Designing a minibinder for a Fur family ferric uptake regulator

The starting design is a 76-residue minibinder that lays two helices against its target, a ferric uptake regulator of the Fur family from Bacillota. All structures and binding effects described here are computed, and none is measured.

Target sequence: MTTTRRNSRQRTLVYQAVKDSHSHPNAEEVYLLVRRQLPDISLGTVYRNLNLLVEMGLLHRIYTGMGADRFDAVVTAHPHLICSSCGGVFDLECQVERETAQLKQAFERSGATIDEVQVRAWGICDRCKQNHQEEK

Starting binder sequence: MRRRREEREEEYRLFMKILIDIGENVKEQIKRGKLTKRRLDAIFKFIQDFKDEYDDETEDKDLDELKELILNAINQ

Co-folded model of the target and the binder:
């Protein structure tokens, strides 16, 4: 009883921490935010709840290839920039729904069932680009 | 007692915010043909876990109706 109720509160606070974030936090950043209200929460519990929330479709996992994965509460298909200079993850302001649907259909001609096509780009964000130009 | 009731109401409010987001997410996934059984099972487990710890039968009816609407959408 009490343990089950505590688990539900842990999960909702993890979700809210990502949803209220103005960045794409990793699990350790979510952990630091949630422990402000739940000081005894473990990092392992945060990971477990993040994984469940991704399975539910309430969160989207962003595979960066550059350290810890990040999480986003905006779960509609949208592209991300991963900055190779600072490691930041940024939304790209463009709609790619038509293009990803076309790719999904093309990939399925191989006989596979494709659940999702995600668009990621690696490059240099505006802030890092400006910083390098100013240093020159 | 007043603090315990206030904490329970806050927890329910947070849960209802998540239920609203689940509803919007399911609608979008159905529209795009992307709702999977695995994801649906996770959603129903989440709703069931909350129902198991919540004893207000009036609000259980609303949760039951949400689960039924989702099931009907899948069968179409």
């Amino acid at each position: 009883m009490t343990t089950t109720r505590r688990n539900s509160r842990q999960r909702t606070l993890v979700y809210q921490a990502v949803k209220d974030s103005h960045s794409h936090p990793n699990a350790e950043e979510v952990y630091l935010l949630v422990r402000r209200q739940l000081p005894d929460i473990s990092l392992g519990t945060v990971y477990r709840n993040l994984n469940l929330l991704v399975e539910m479709g309430l969160l989207h996992r962003i595979y960066t290839g550059m350290g810890a994965d990040r999480f986003d509460a905006v779960v509609t298909a949208h592209p991300h920039l991963i900055c190779s200079s600072c490691g930041g993850v940024f939304d790209l302001e463009c709609q790619v729904e038509r293009e990803t649907a076309q790719l999904k259909q093309a990939f399925e001609r191989s006989g596979a069932t494709i659940d999702e096509v995600q668009v990621r780009a690696w490059g240099i964000c505006d802030r890092c680009k400006q910083n390098h130009q100013e240093e020159k | 007692m007043r603090r315990r009731r206030e904490e329970r109401e806050e927890e329910y409010r947070l849960f209802m915010k998540i239920l609203i987001d689940i509803g919007e997410n399911v609608k979008e996934q159905i529209k795009r043909g992307k709702l999977t059984k695995r994801r649906l099972d996770a959603i129903f487990k989440f709703i069931q876990d909350f129902k198991d710890e919540y004893d207000d039968e009036t609000e259980d009816k609303d949760l039951d109706e949400l689960k039924e609407l989702i099931l009907n959408a899948i069968n179409q």

On the binder's first helix, Ile18 and Ile22 cover target Thr12, Tyr15, Met56 and Leu58. From the second, Ala42, Ile43 and Phe46 converge on target Met56. Around this nonpolar patch, binder Glu11, Asp21 and Asp49 form salt bridges with target Arg9, Lys19 and Arg11, respectively. Every change is made in the binder, and each design is built on and compared with the baseline, the best design up to that point.

1. Q: Binder Asn25, on the first helix, hydrogen-bonds to the backbone of target Gly57, and Asp49, on the second, pairs with target Arg11. Is any binding penalty predicted from N25F and D49L? A: Yes, a penalty, so the baseline stays. The design has no reliable placement on the target. Neither new side chain can make its predecessor's polar interaction, which may explain the loss.

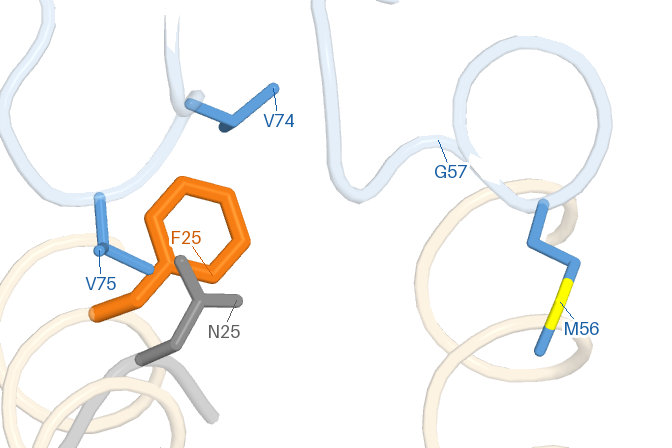
N25F near target Met56, Gly57, Val74 and Val75, with the old side chain gray, the new one orange and target residues blue. Throughout, dashed lines are the polar contacts of just the one model drawn; the text counts only contacts that most of the models share.

2. Q: Binder Ile22 rests on target Met56 and Leu58, Asp49 pairs with target Arg11, and Glu53 lies along target Thr4 and Arg5 and hydrogen-bonds to Ser8. Do I22K, D49E and E53T leave the target more firmly held in the model? A: No, less firmly, and how the binder sits becomes uncertain. Putting a charged lysine into a nonpolar patch is a plausible cause, though the other changes could contribute.

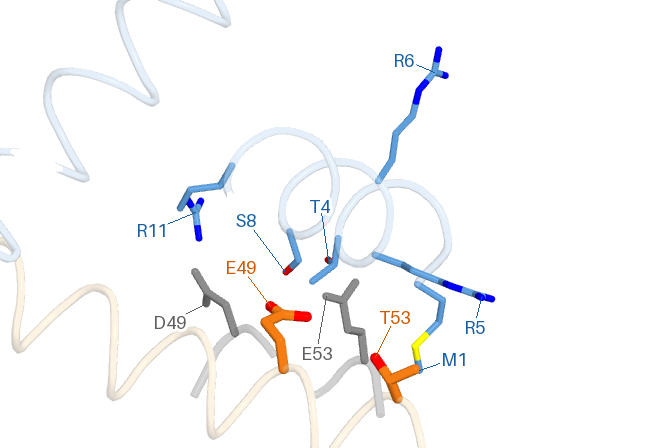
E53T and D49E, laid onto the earlier pose, near target Arg5, Ser8 and Arg11.

3. Q: Binder Arg4, in a loop, sits near the like charge of target Arg5. Ile22 and Phe46 both touch target Met56, with Phe46 also against target Arg11. Would R4I, I22F and F46L make the binder better? A: Probably not; the prediction is worse, with no trustworthy pose. Any relief from charge repulsion may be outweighed by reshaping the packing around Met56.

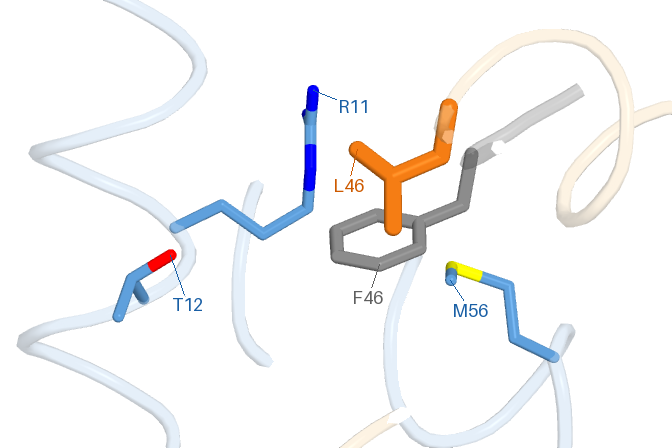
F46L beside target Arg11, Thr12 and Met56.

4. Q: Binder Ala42 lies against target Glu55 and Met56, and Glu53 bonds to target Ser8. Is predicted binding enhanced by A42F with E53Y? A: No, diminished, and the binder finds no dependable position. A phenyl ring may not fit where a methyl group sat, and tyrosine removes a negative charge beside an arginine-rich stretch of the target.

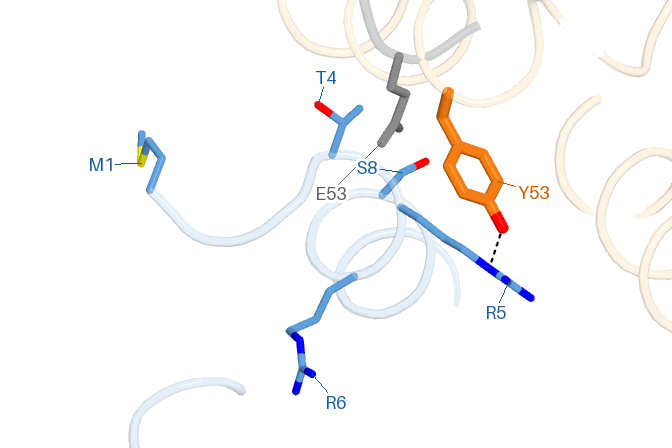
E53Y near target Thr4, Arg5, Arg6 and Ser8.

5. Q: Binder Ile22 still covers target Met56 and Leu58, while Asp49 and Glu53 face target Arg11 and Ser8. What do I22L, D49L and E53N do to modelled binding? A: They impair it, leaving the pose unresolved and the starting design still the baseline. Leucine is a mild substitute for isoleucine, so suspicion falls more on losing both acids opposite a positive surface.

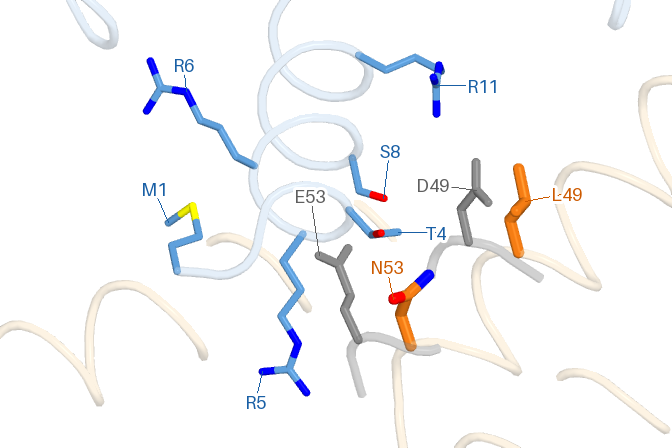
E53N and D49L near target Arg5, Ser8 and Arg11.

6. Q: Binder Lys34, in the loop between the helices, grazes target Asp115, and Phe46 presses on target Arg11 and Met56. Would the K34T, F46V design be expected to bind less well? A: No, far better, and it becomes the baseline. Thr34 still only grazes Asp115, while Val46 keeps the old partners and adds target Leu52. Binder Ile18 and Asn25 now reach target Leu58, and Gln29 hydrogen-bonds to the backbone of target Met56. The compact valine may let both helices settle closer, although its effect is not separated from that of K34T.

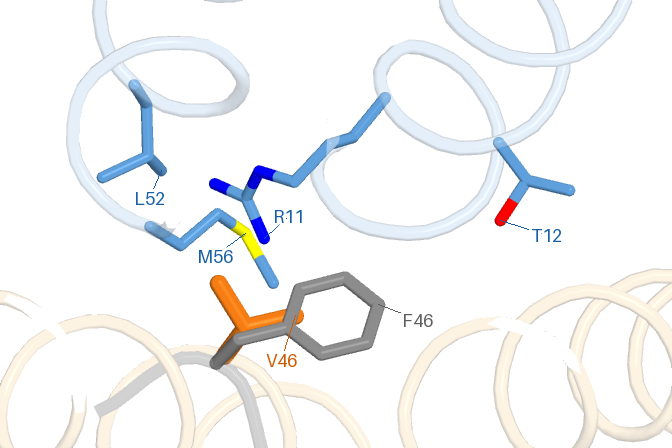
F46V among target Arg11, Thr12, Leu52 and Met56.

7. Q: On the binder's first helix, Leu14 brushes target Thr12 and Leu13, while Asn25 bonds to the target Gly57 backbone and touches Leu58. Is there a predicted penalty from L14D and N25V? A: None; it is a bonus, and both changes carry forward. Asp14 forms a salt bridge with target Arg9. Val25 gives up the hydrogen bond but nestles against target Gly57, Leu58 and Val75. Each plausibly suits its surroundings, an acid by an arginine and a small hydrophobe by nonpolar residues.

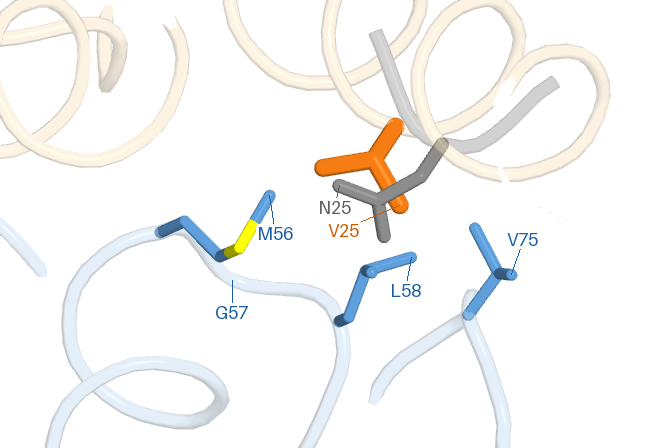
N25V beside target Gly57, Leu58 and Val75.

8. Q: Binder Glu11 touches target Arg9, Ile18 covers target Thr12 and Tyr15, and Val46 meets target Arg11, Leu52 and Met56. Do E11K, I18S and V46A give a firmer predicted hold? A: No, a far weaker one, without a credible pose. Lysine brings positive charge toward Arg9, while serine and alanine probably leave gaps in the nonpolar core.

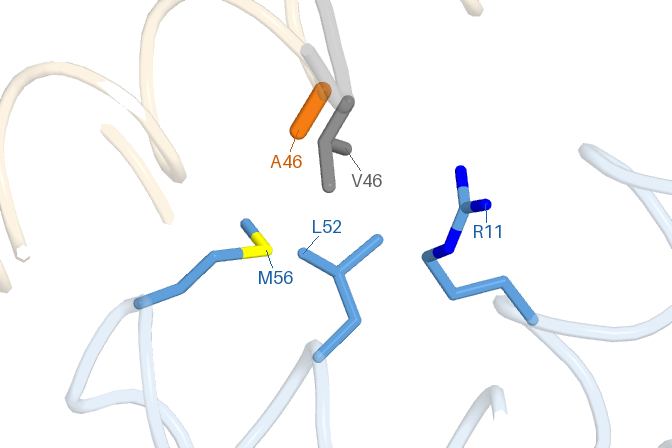
V46A facing target Arg11, Leu52 and Met56.

9. Q: On the binder's second helix, Arg38 forms a salt bridge with target Glu55, and Ile43 and Val46 flank target Met56. Would R38I, I43T and V46I improve the binder? A: Probably not; it looks far worse in the model. Ile38 loses the salt bridge and scarcely reaches Glu55, whereas Thr43 and Ile46 keep their predecessors' partners. The lost ion pair and a hydroxyl beside Met56 may both hurt, but the contacts alone hardly explain so large a drop.

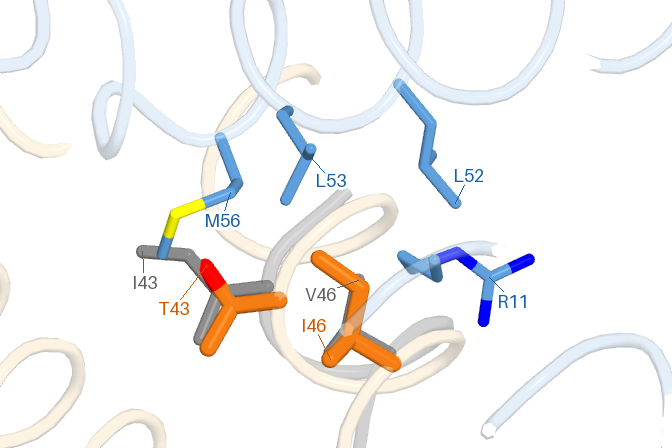
V46I and I43T near target Arg11, Leu52 and Met56.

10. Q: Binder Asp21 hydrogen-bonds to target Tyr15 and pairs with Lys19. Binder Lys45 lies near the like-charged target Arg11, and Tyr54, in a loop, skims target Ser8 and Arg9. Do D21T, K45Y and Y54F enhance computed binding? A: No, it is greatly diminished, and no convincing arrangement emerges. Losing Asp21 is the likeliest cause, since a short, neutral threonine cannot replace its salt bridge.

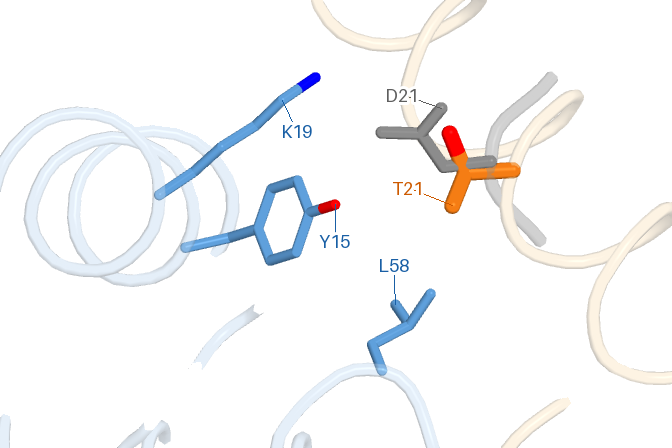
D21T near target Tyr15, Lys19 and Leu58.

11. Q: In the baseline, binder Arg39 pairs with target Glu116, and Ala42 sits against target Glu55 and Met56. What do R39W and A42S do to predicted binding? A: They impair it severely, and the binder's position is left in doubt. Tryptophan may be too bulky here, and serine puts a polar group against methionine; either could be responsible.

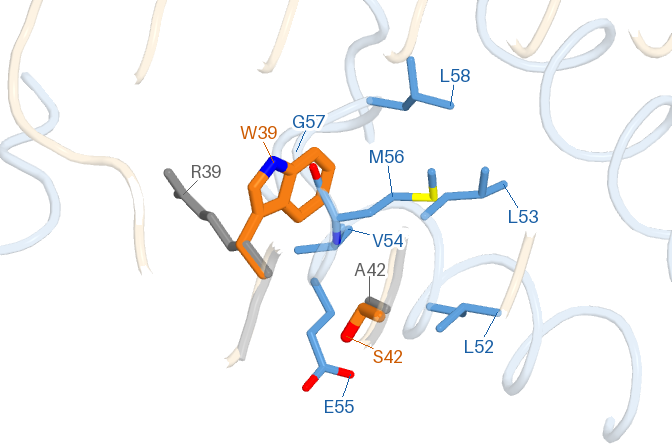
R39W and A42S, laid onto the earlier pose, near target Glu55, Met56 and Gly57.

12. Q: Binder loop residues Arg4 and Leu35 have no lasting target contact. Glu53 touches target Arg6 and Asn7, hydrogen-bonding to the Asn7 and Ser8 backbone and to the Ser8 side chain. Would R4S, L35I and E53D bind less well in the model? A: Yes, less well. Ser4 and Ile35 stay clear of the target. Asp53 keeps the hydrogen bonds but now leans on target Arg5, and binder Phe50 loses its backbone bond to Ser8. The shorter acid may draw this segment into a poorer fit.

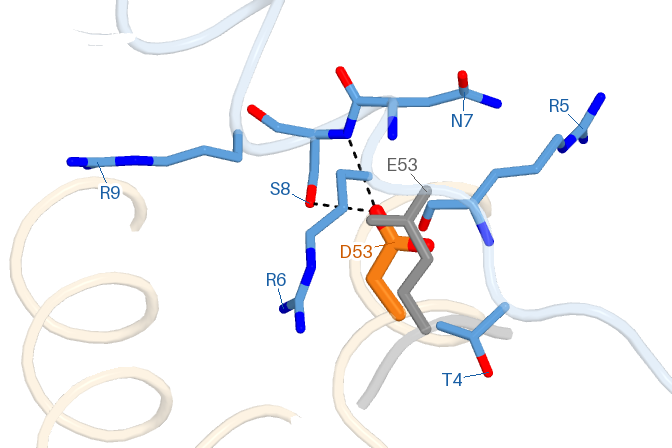
E53D beside target Arg5, Arg6, Asn7 and Ser8.

13. Q: Binder Arg39 pairs with target Glu116, and Phe50, on the second helix, rests on target Ser8 and bonds to it through the backbone. Is any penalty expected from R39K and F50Y? A: None, and no bonus either, so the baseline stands. Lys39 only brushes target Glu55 and Met56, and Tyr50 stays on Ser8. Binder Tyr54 gains target Arg6, while Glu53 loses its bond to the Ser8 side chain. The Glu116 salt bridge seems dispensable, unless gains offset its loss.

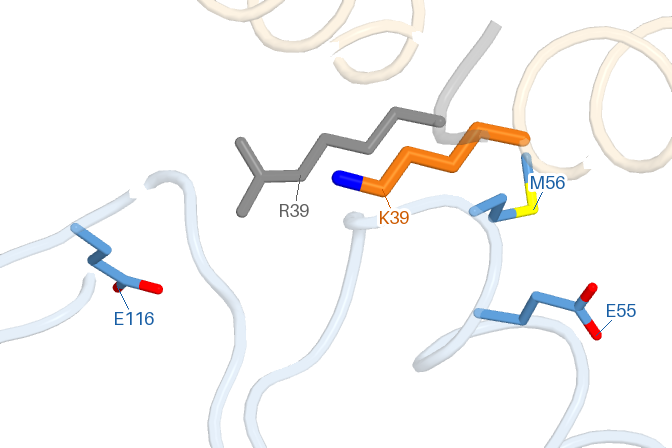
R39K with target Glu55, Met56 and Glu116.

14. Q: On the binder's first helix, Arg5 has no regular partner, Ile18 covers target Thr12 and Tyr15, and Glu28 sits near the like charge of target Glu97. Do R5K, I18M and E28R tighten the predicted hold? A: Yes, and this becomes the baseline. Lys5 remains free, Met18 spans target Tyr15 and Leu58, and Arg28 lightly touches target Val74 and Val75. Binder Asp14 gains target Gln16 and Val25 gains target Val74, though some bonding to target Ser8 is lost. Methionine's flexible reach and the removal of a repulsion could both help.

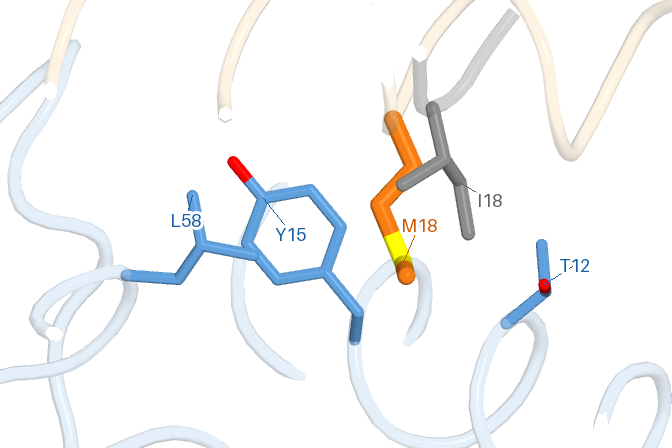
I18M beside target Thr12, Tyr15 and Leu58.

15. Q: Binder Met18 lies on target Tyr15 and Leu58, and Val25 on target Gly57, Leu58 and Val74. Would M18D and V25S make a better binder? A: Probably not; it is predicted to be worse. The pose shifts, with Asp18 bonding to target Ser8 and Arg11, and Ser25 to the target Gly57 backbone. Binder Asp21 loses its hydrogen bond to target Tyr15. The new polar links apparently do not repay the lost nonpolar cover.

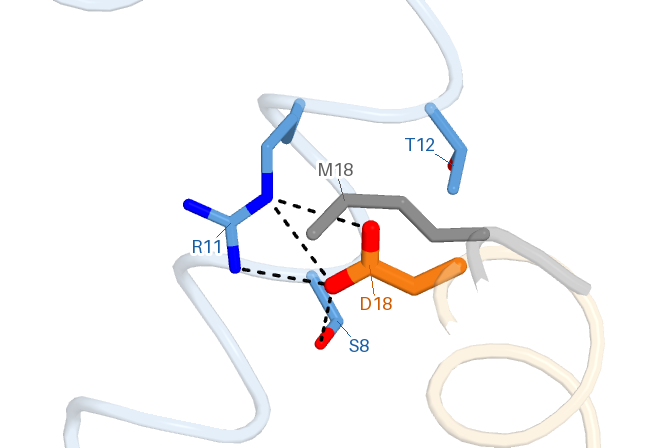
M18D, with the old binder laid onto the new pose, near target Ser8, Arg11 and Thr12.

16. Q: Binder Phe15, on the first helix, just reaches target Ser8 and Thr12. On the second, Arg39 now rests on target Met56, and Asp41 has no stable partner. Is modelled binding enhanced by F15N, R39Q and D41R? A: No, diminished. Asn15 hydrogen-bonds to target Thr12, Gln39 bonds to the target Glu55 backbone, and Arg41 stays free. But the binder shifts, parting Met18 from target Leu58 and breaking the Asp21 bond to target Tyr15, which may cost more than the new bonds return.

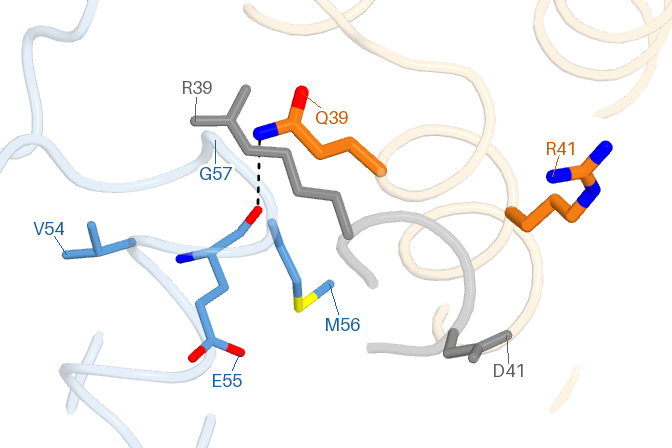
R39Q and D41R near target Glu55, Met56 and Gly57.

The best design overall is design 14, which carries R5K, L14D, I18M, N25V, E28R, K34T and F46V. It is predicted to bind far better than the start, with a confidently modelled interface.

Final binder sequence: MRRRKEEREEEYRDFMKMLIDIGEVVKRQIKRGTLTKRRLDAIFKVIQDFKDEYDDETEDKDLDELKELILNAINQ

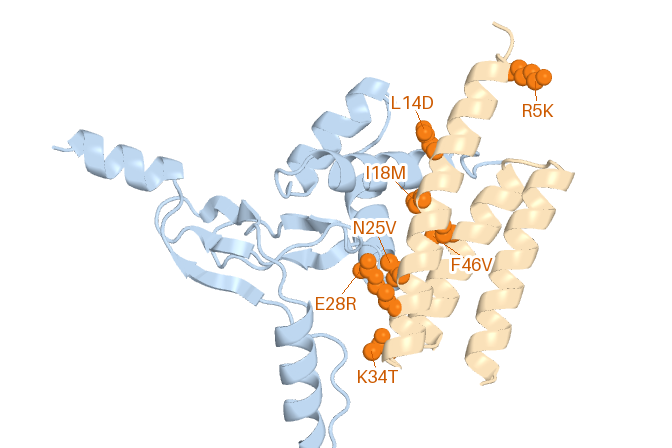
The whole final complex, with the target pale blue, the binder pale orange and side chains that differ from the start as orange spheres.

What does this target want from a binder? Since changes always come in groups, the lessons for single positions are inferences. The predictions favor closely fitted nonpolar side chains over target Tyr15, Leu52, Met56, Leu58 and Val74: methionine at binder position 18, isoleucine at 22 and 43, valine at 25 and 46, and alanine at 42. Around that core they favor acids, with Asp14 for target Arg9, Asp21 for target Tyr15 and Lys19, Asp49 for target Arg11, and the full length of Glu53 for target Asn7 and Ser8. Binder Arg38 is worth keeping beside target Glu55, as is Gln29 at the target Met56 backbone.

The predictions disfavor polar or charged replacements in the core, aromatic rings at binder positions 22, 25, 39 and 42, and removal of the surrounding acids. They also caution against seeking extra hydrogen bonds if the price is moving the first helix off its contacts with target Tyr15 and Leu58.